# Editing an antibody against a bacterial monooxygenase

The starting design is an antibody Fv set against an antibiotic biosynthesis monooxygenase from Undibacterium. Every structure and binding outcome here is a computer prediction, with no experiment behind it.

Target: MSSIALSVTFTCLPEHRAAIVQALVQHRVRSLQTEPGTLQFEIMTPNDKADSIILFELYASQQAMETHMEGSSLAQFRAETEGQILSIAVETCSHHR

Starting design: VH: QVQLQHSGGGLEQPGGSLRISCAASGFTVSDYAFSWVRQAPGKGLQWVSTIARKDDIKHYADSVRGRFTVSRDTSKNMVYLQMNSLRVEDTALYYCVKLRGSDHFWGQGTLVTVSS VL: DIQMTQSPATLSVSPGETVTLSCRASQSILIYLAWYRHKAGQAPMILVSGAKKLQSGAPARFSGSGYGTEFTLTITSLQSEDFAVYYCLQDLIALLTFGQGTKVEVK

Predicted starting complex, target first:
Amino acid sequence: MSSIALSVTFTCLPEHRAAIVQALVQHRVRSLQTEPGTLQFEIMTPNDKADSIILFELYASQQAMETHMEGSSLAQFRAETEGQILSIAVETCSHHR
Amino acid sequence: QVQLQHSGGGLEQPGGSLRISCAASGFTVSDYAFSWVRQAPGKGLQWVSTIARKDDIKHYADSVRGRFTVSRDTSKNMVYLQMNSLRVEDTALYYCVKLRGSDHFWGQGTLVTVSS
Amino acid sequence: DIQMTQSPATLSVSPGETVTLSCRASQSILIYLAWYRHKAGQAPMILVSGAKKLQSGAPARFSGSGYGTEFTLTITSLQSEDFAVYYCLQDLIALLTFGQGTKVEVK
Repeated sequence: MSSIALSVTFTCLPEHRAAIVQALVQHRVRSLQTEPGTLQFEIMTPNDKADSIILFELYASQQAMETHMEGSSLAQFRAETEGQILSIAVETCSHHR
Repeated sequence: QVQLQHSGGGLEQPGGSLRISCAASGFTVSDYAFSWVRQAPGKGLQWVSTIARKDDIKHYADSVRGRFTVSRDTSKNMVYLQMNSLRVEDTALYYCVKLRGSDHFWGQGTLVTVSS
Repeated sequence: DIQMTQSPATLSVSPGETVTLSCRASQSILIYLAWYRHKAGQAPMILVSGAKKLQSGAPARFSGSGYGTEFTLTITSLQSEDFAVYYCLQDLIALLTFGQGTKVEVK
């Protein structure tokens, strides 16, 4: 089946961004180690904005992405950052190699 | 037994103030996020405010921002909504909602009426 | 802001029928959609969270599906207590957003 890509943008208060990035780094480690269908997870911060974080996420299939969304690593991340994320914009994308 | 007991509802005049609360039993309020949700007569459910578990970060609907304050008191195991500068449009049944992830537990609600 | 749109606004049906309610989000909310049943005089009751996870205490006749922007709730063999208003809710972020509701009423 085709892979699924997500483009994700978080907004937050600038003083919360570093902690959210650290929680994302730990979430990435857990997901890549325990979820075979989570293929890639990139964490980026725009150089000219202090209030946002951009992710690229790649999954082997729709099922793999749903496994990630239902997984304990994401649940832990959401608990660790509760209230700090002001908005999330998600685009589901086709990935072209 | 998990319960959320509401109190503090009643009648107020426009421009007045009222504090409504919900008392938790069977769990500790510091372990959860809480939302206030209201339903005006003949209307649907409307989110009002959230107090997050982490650092008590607070969020408000635009219609109440600057007028309402959400808070909790861990020593009394209570969650509060302080409503100032009340308007007739604030008339509603107010619910407190305990949240953890996708688990939602609702209190029975308390009626706030704002009228001359 | 995320907008949640429910359809139909009202559904007139008989007990024992199977019905499907729809909810659409203005942007992707992934799986972070909950369904509630609200009977007059009672607190809203959560039925489904995470788009399709049936909640403790919710009858097995309820099932949810969907991902992204389009979600459905199906009630098989509708019972008398199911004549109520149904709400969808996004909980992707702490700014909770409800749909306007679907009223299910007896024909």

H: and L: mark the binder's heavy and light chains, numbered sequentially rather than by an antibody scheme. Unprefixed residues belong to the target.

CDR-H2 rests on the target's E82–Q84 loop. CDR-L3 meets helical R78 and strand residues S87 and I88, while CDR-L1 covers M69, R78 and V90, and L:K52 in CDR-L2 pairs with E66. Each mutant is compared with the parent, the best design so far.

## L: I to H at position 93

Q: In brief, what is this edit's expected effect on binding?

A: It is expected to diminish binding greatly. Histidine keeps isoleucine's packing on S87 and I88 and adds a hydrogen bond to the I88 backbone. However, L:L92 loses its backbone bond to R78, and H:I57 leaves G83. The polar ring may unsettle CDR-L3.

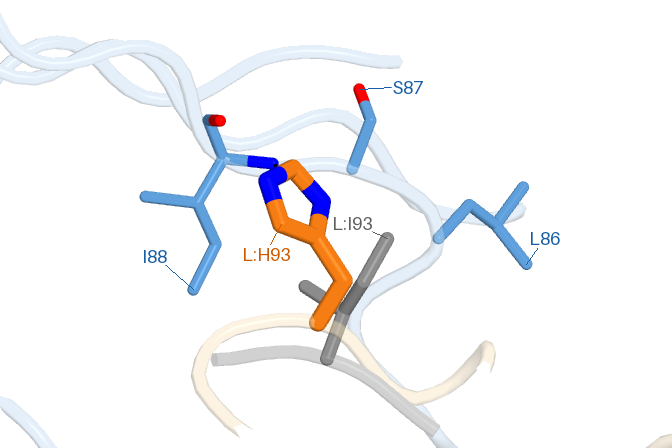
The edit to L:H93 beside L86, S87 and I88, with the old side chain gray, the new orange and target residues blue. These views use one predicted model apiece and draw its polar contacts as dashes; some don't hold up in repeat predictions, and the text doesn't count them.

## H: R to L at position 53; L: L to S at 30, Y to P at 32, K to L at 52

Q: True or false: these edits would boost affinity.

A: False; predicted affinity plunges, and no reliable pose emerges. The parent uses these residues to hydrogen-bond to A79 and E82, cover M69, V90 and R78, and pair with E66. Changing so many anchors together is probably too much.

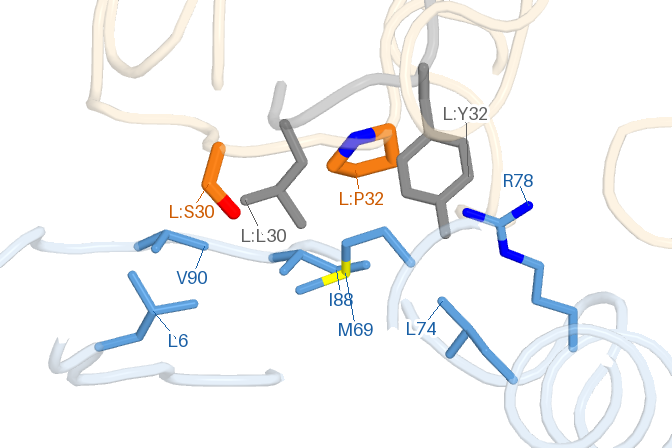
The edits to L:S30 and L:P32 near M69, R78 and V90.

## H: A to M at position 33; L: Y to F at position 32

Q: Would this mutant lose grip on the target?

A: No, its modelled grip tightens. In CDR-H1, methionine lies against E82, which alanine only grazes. Phenylalanine retains R78 and adds L74, a hydrophobic neighbour that may prefer a ring without a hydroxyl. Either edit could be responsible, and both carry forward.

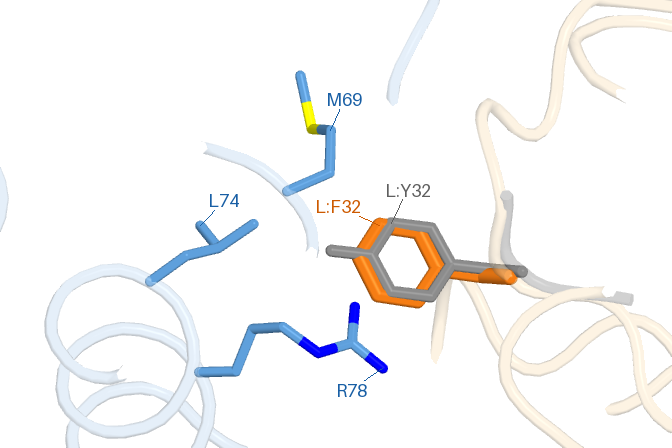
The edit to L:F32 among M69, L74 and R78.

## H: I to F at position 57, L to P at 99

Q: Does this pair raise, lower or preserve binding?

A: It roughly preserves predicted binding, so the parent stays. H:F57 trades H16, G83 and Q84 for L13, and H:P99 in CDR-H3 gives up a faint touch on E82. R78 gains a salt bridge with L:D91 but also a repulsive neighbour in H:R100, so the effects may cancel.

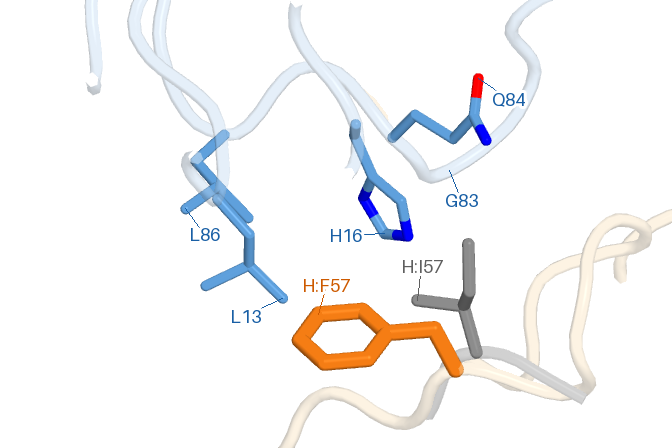
The edit to H:F57 near L13, H16, G83 and Q84.

## H: D to P at position 55

Q: What effect on binding should we expect here?

A: Binding is expected to improve, and the edit is kept. Neither residue holds a steady target contact, but nearby H:R53 now packs against E82. Proline may stiffen CDR-H2 in a useful shape, or removing an acid may ease the approach to an acidic loop.

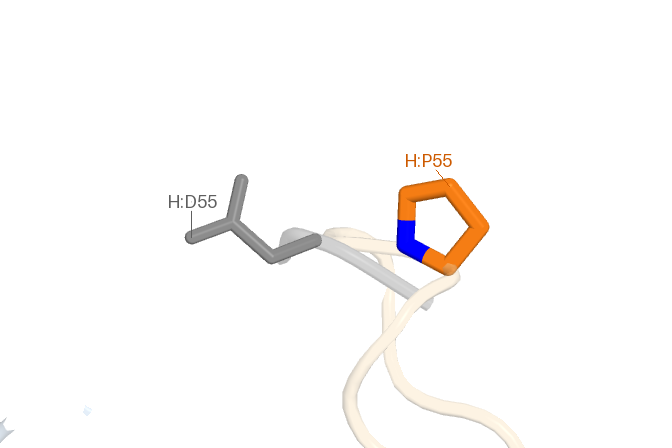
The edit to H:P55, with the old binder laid onto the new pose and no target residue close enough to draw.

## L: I to G at position 31

Q: True or false: glycine would strengthen binding.

A: False; computed affinity falls. Isoleucine covers helical M69 and E70, and glycine has no side chain to replace it. Framework residue L:Y67 picks up E66, apparently too little compensation.

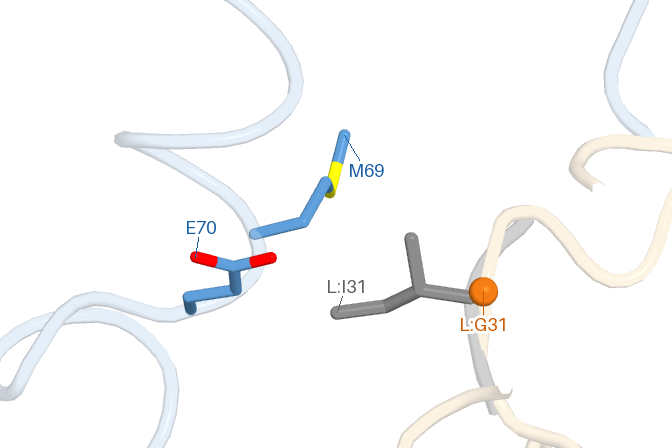
The edit to L:G31 opposite M69 and E70.

## L: L to E at position 92

Q: Would glutamate cost the binder some grip?

A: Yes, the predicted grip loosens. The backbone bond to R78 and the packing on I88 both survive, and H:K54 gains a bond to the E80 backbone. The contacts do not explain the decline, though a charge beside hydrophobic I88 may be costly.

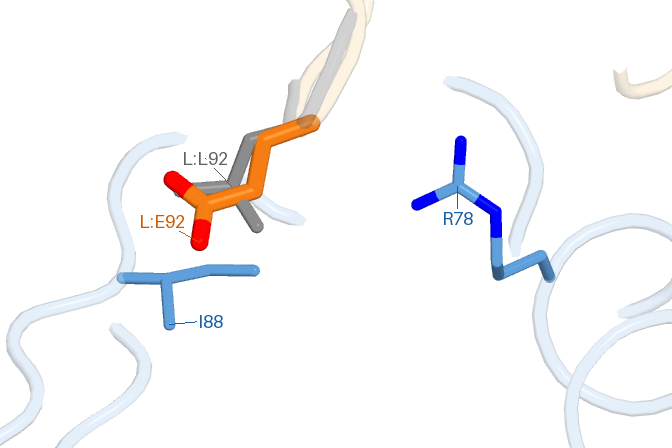
The edit to L:E92 with R78 and I88.

## H: M to L at position 33; L: F to L at 32, L to D at 92, I to G at 93

Q: Is binding raised, lowered or preserved?

A: It is lowered sharply in the prediction. H:L33 still meets E82, but L:L32 abandons L74 and R78 for I88. L:D92 exchanges its backbone bond and I88 packing for a salt bridge to R78, while L:G93 scarcely reaches the strand. L:Q27 also loses its bond to I88. The new charge pair seemingly cannot repay these losses.

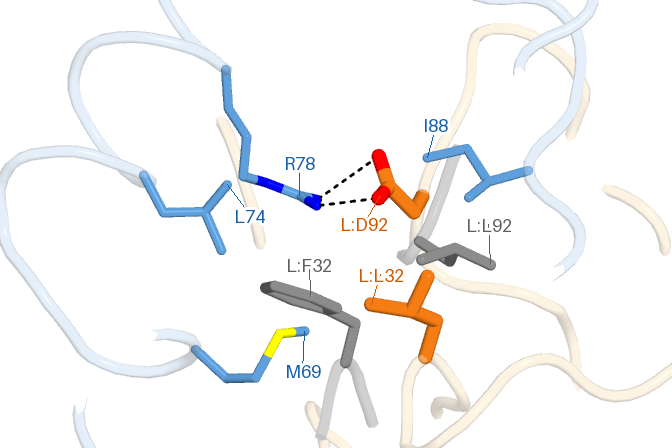
The edits to L:L32 and L:D92 around L74, R78 and I88.

## L: K to Y at position 52, D to V at 91, L to G at 92, A to F at 94

Q: What is this mutant expected to do to binding?

A: It is expected to weaken it severely, leaving no trustworthy pose. Tyrosine cannot reproduce lysine's salt bridges to E66 and E70. The other edits remodel CDR-L3 where its backbone holds R78 and L:A94 brushes G83. No single cause can be separated out.

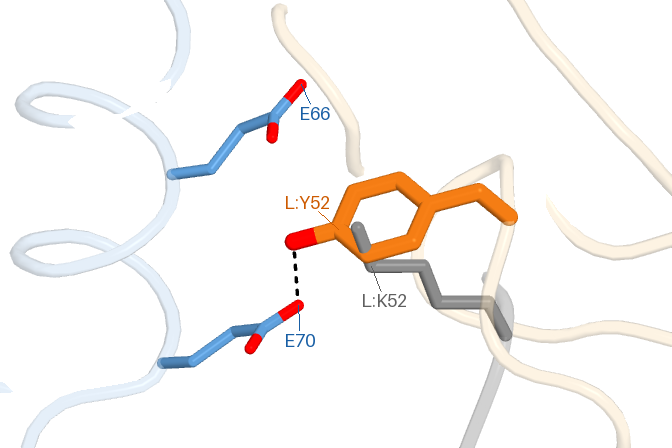
The edit to L:Y52 near E66 and E70.

## H: A to F at position 52, R to Q at 53; L: K to R at 52, I to L at 93

Q: True or false: this combination would increase affinity.

A: False; modelled affinity drops steeply. H:F52 shifts from E82 to G83, and H:Q53 lacks arginine's hydrogen bonds to A79 and E82 and its salt bridge to E82. L:R52 keeps both acidic partners and L:L93 stays on the strand, so the weakened hold on E82 is the likelier cause.

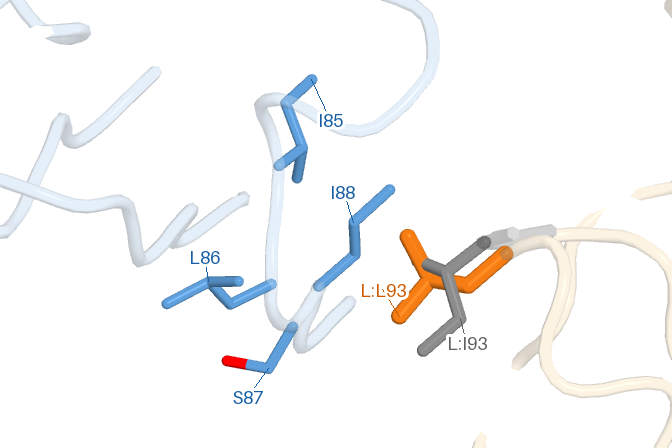
The edit to L:L93 along I85 to I88.

## H: R to N at position 53; L: S to T at 28, F to D at 32, L to F at 92

Q: Would these edits slacken the binder's hold?

A: Yes, the computed hold slackens. H:N53 hydrogen-bonds to A79, E80, E82 and Q84 but cannot form arginine's salt bridge. L:T28 sits more fully on V90. L:D32 pairs with R78 yet leaves L74, and L:F92 keeps I88 but loses its bond to R78. Added polar contacts need not add up to a better design.

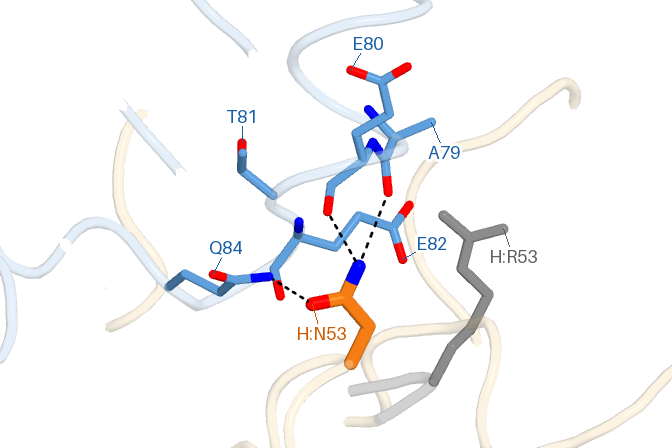
The edit to H:N53 beside A79, E80, E82 and Q84.

## L: I to V at position 29, D to Y at 91, L to I at 92, L to R at 95

Q: Do these edits raise, lower or preserve binding?

A: They raise predicted binding, and all four carry forward. Positions 29 and 95 have no stable target contact before or after. Positions 91 and 92 keep their backbone bonds to R78, and 92 still packs on I88. The contacts leave the gain unexplained; better loop shape is one possibility.

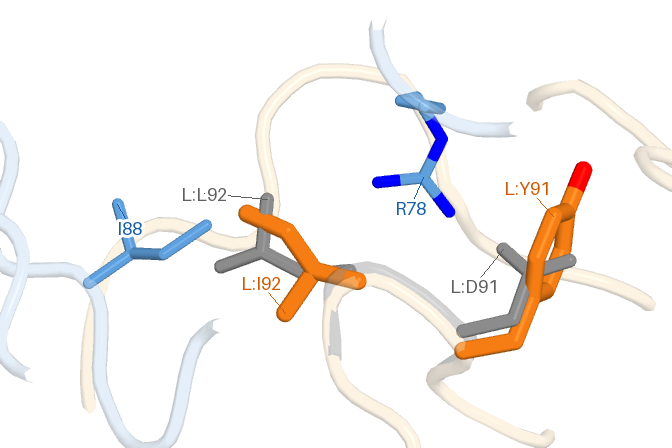
The edits to L:I92 and L:Y91 beside R78 and I88.

## L: F to D at position 32, Y to W at 91

Q: Briefly, how should binding respond?

A: It is expected to diminish. Aspartate forms a salt bridge with R78 but gives up L74, and tryptophan loses the backbone bond to R78. L:A94 gains contact with G83 and I85, while H:A52 leaves E82. Again, pairing with R78's charge seems insufficient.

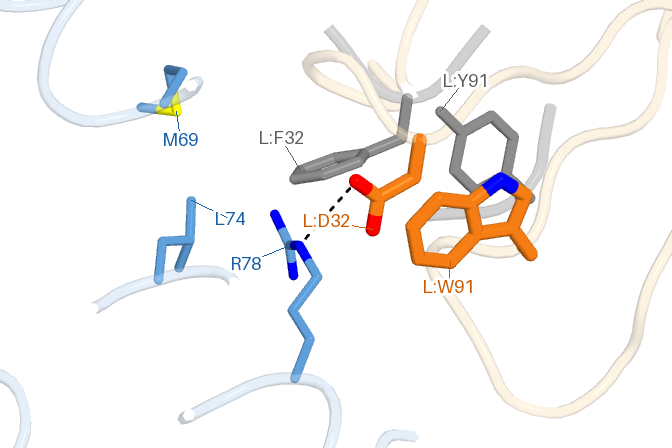
The edits to L:D32 and L:W91 near M69, L74 and R78.

## L: I to S at position 31, K to R at 52

Q: True or false: this pair would improve affinity.

A: False; predicted affinity declines. Small, polar serine loses E70 and hardly reaches M69, echoing glycine at this position. Arginine pairs with E70 but, in this mutant, misses E66. Either loss could matter.

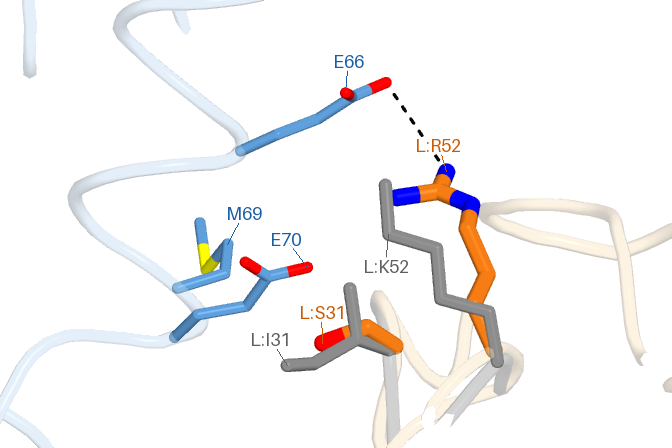
The edits to L:R52 and L:S31 facing E66, M69 and E70.

## H: H to F at position 59; L: L to Y at 30, F to Y at 32, I to L at 93

Q: Would this mutant grip less firmly?

A: Yes, far less firmly in the model. H:F59 meets L86 but cannot make histidine's hydrogen bond to G83. L:Y30 adds I88, L:Y32 loses L74, and L:L93 keeps its strand contacts. Elsewhere, the bond from the H:R53 backbone to E82 and the L:K52 bridge to E66 disappear. Extra packing apparently does not offset these losses.

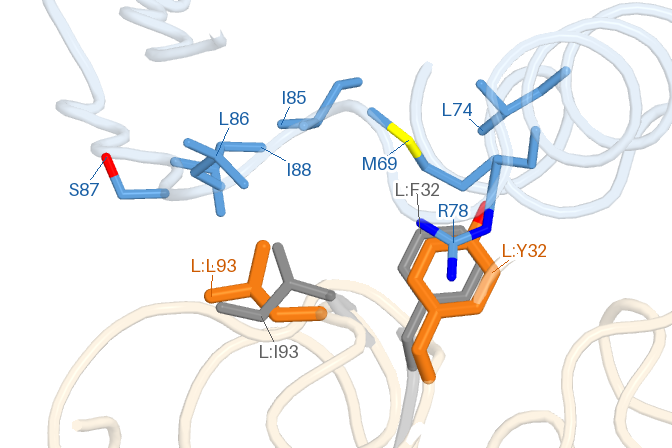
The edits to L:L93 and L:Y32 near L74, R78 and I85 to I88.

## H: I to F at position 57; L: I to L at position 31

Q: Is binding raised, lowered or preserved this time?

A: Computed binding is lowered. H:F57 adds H16 to G83 and Q84, and L:L31 still covers M69 and E70. Yet H:R53 loses its bond to A79, and L:I93 slips off L86 and S87. The new shapes may nudge the binder out of position.

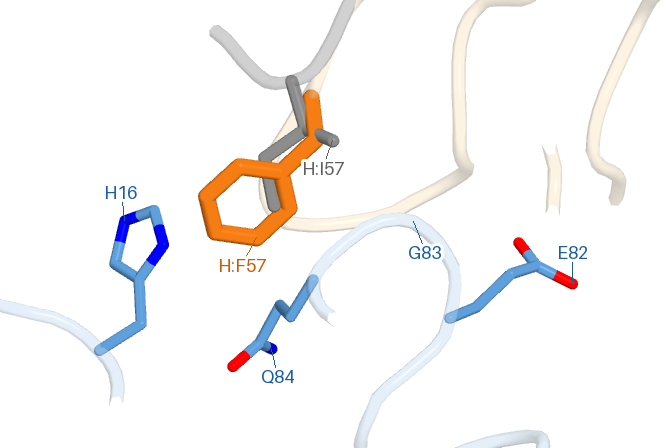
The edit to H:F57 near H16, G83 and Q84.

## L: F to W at position 32

Q: What is tryptophan's expected effect?

A: It is expected to have little effect, so phenylalanine stays. Both rings lie against L74 and R78, suggesting that this spot tolerates a larger aromatic without rewarding it.

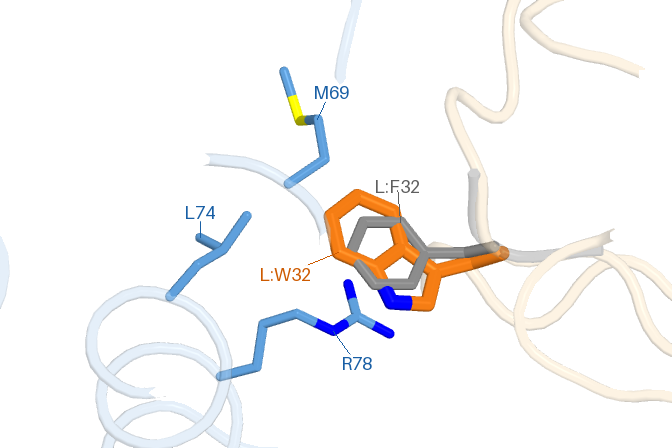
The edit to L:W32 among M69, L74 and R78.

## The resulting design

The best design carries H:M33, H:P55, L:V29, L:F32, L:Y91, L:I92 and L:R95. It is predicted to bind far better than the start, with a confidently modelled interface.

Final design: VH: QVQLQHSGGGLEQPGGSLRISCAASGFTVSDYMFSWVRQAPGKGLQWVSTIARKPDIKHYADSVRGRFTVSRDTSKNMVYLQMNSLRVEDTALYYCVKLRGSDHFWGQGTLVTVSS VL: DIQMTQSPATLSVSPGETVTLSCRASQSVLIFLAWYRHKAGQAPMILVSGAKKLQSGAPARFSGSGYGTEFTLTITSLQSEDFAVYYCLQYIIARLTFGQGTKVEVK

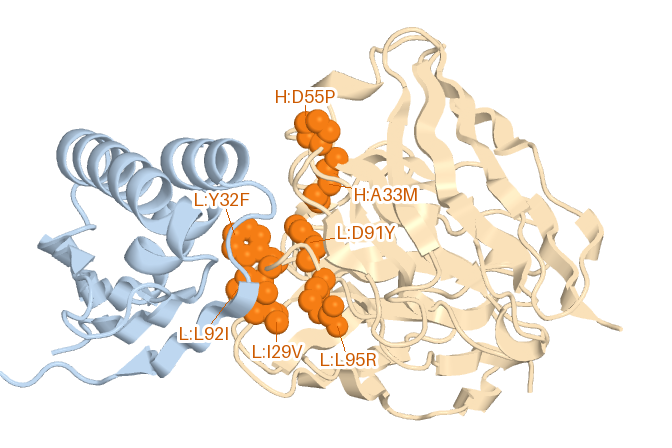
The whole final complex, with the target pale blue, the binder pale orange and side chains that differ from the start as orange spheres.

## What this target wants

Around the E82 loop, the predictions favor arginine at H:53, flanked by methionine at H:33 and small alanine at H:52, with histidine at H:59 bonding to G83. Proline at H:55 helps without touching the target.

On the helices, they favor isoleucine at L:31 over M69, lysine at L:52 for E66 and E70, and phenylalanine or tryptophan at L:32 for L74 and R78. In CDR-L3, they favor backbone bonds from L:91 and L:92 to R78, with branched hydrophobic side chains at L:92 and L:93 against the strand around I88.

They argue against shrinking L:31, placing histidine at L:93 or adding an acid at L:92. Mutants that swap packing for a salt bridge to R78, or replace H:R53, also fare worse, although those always include other edits.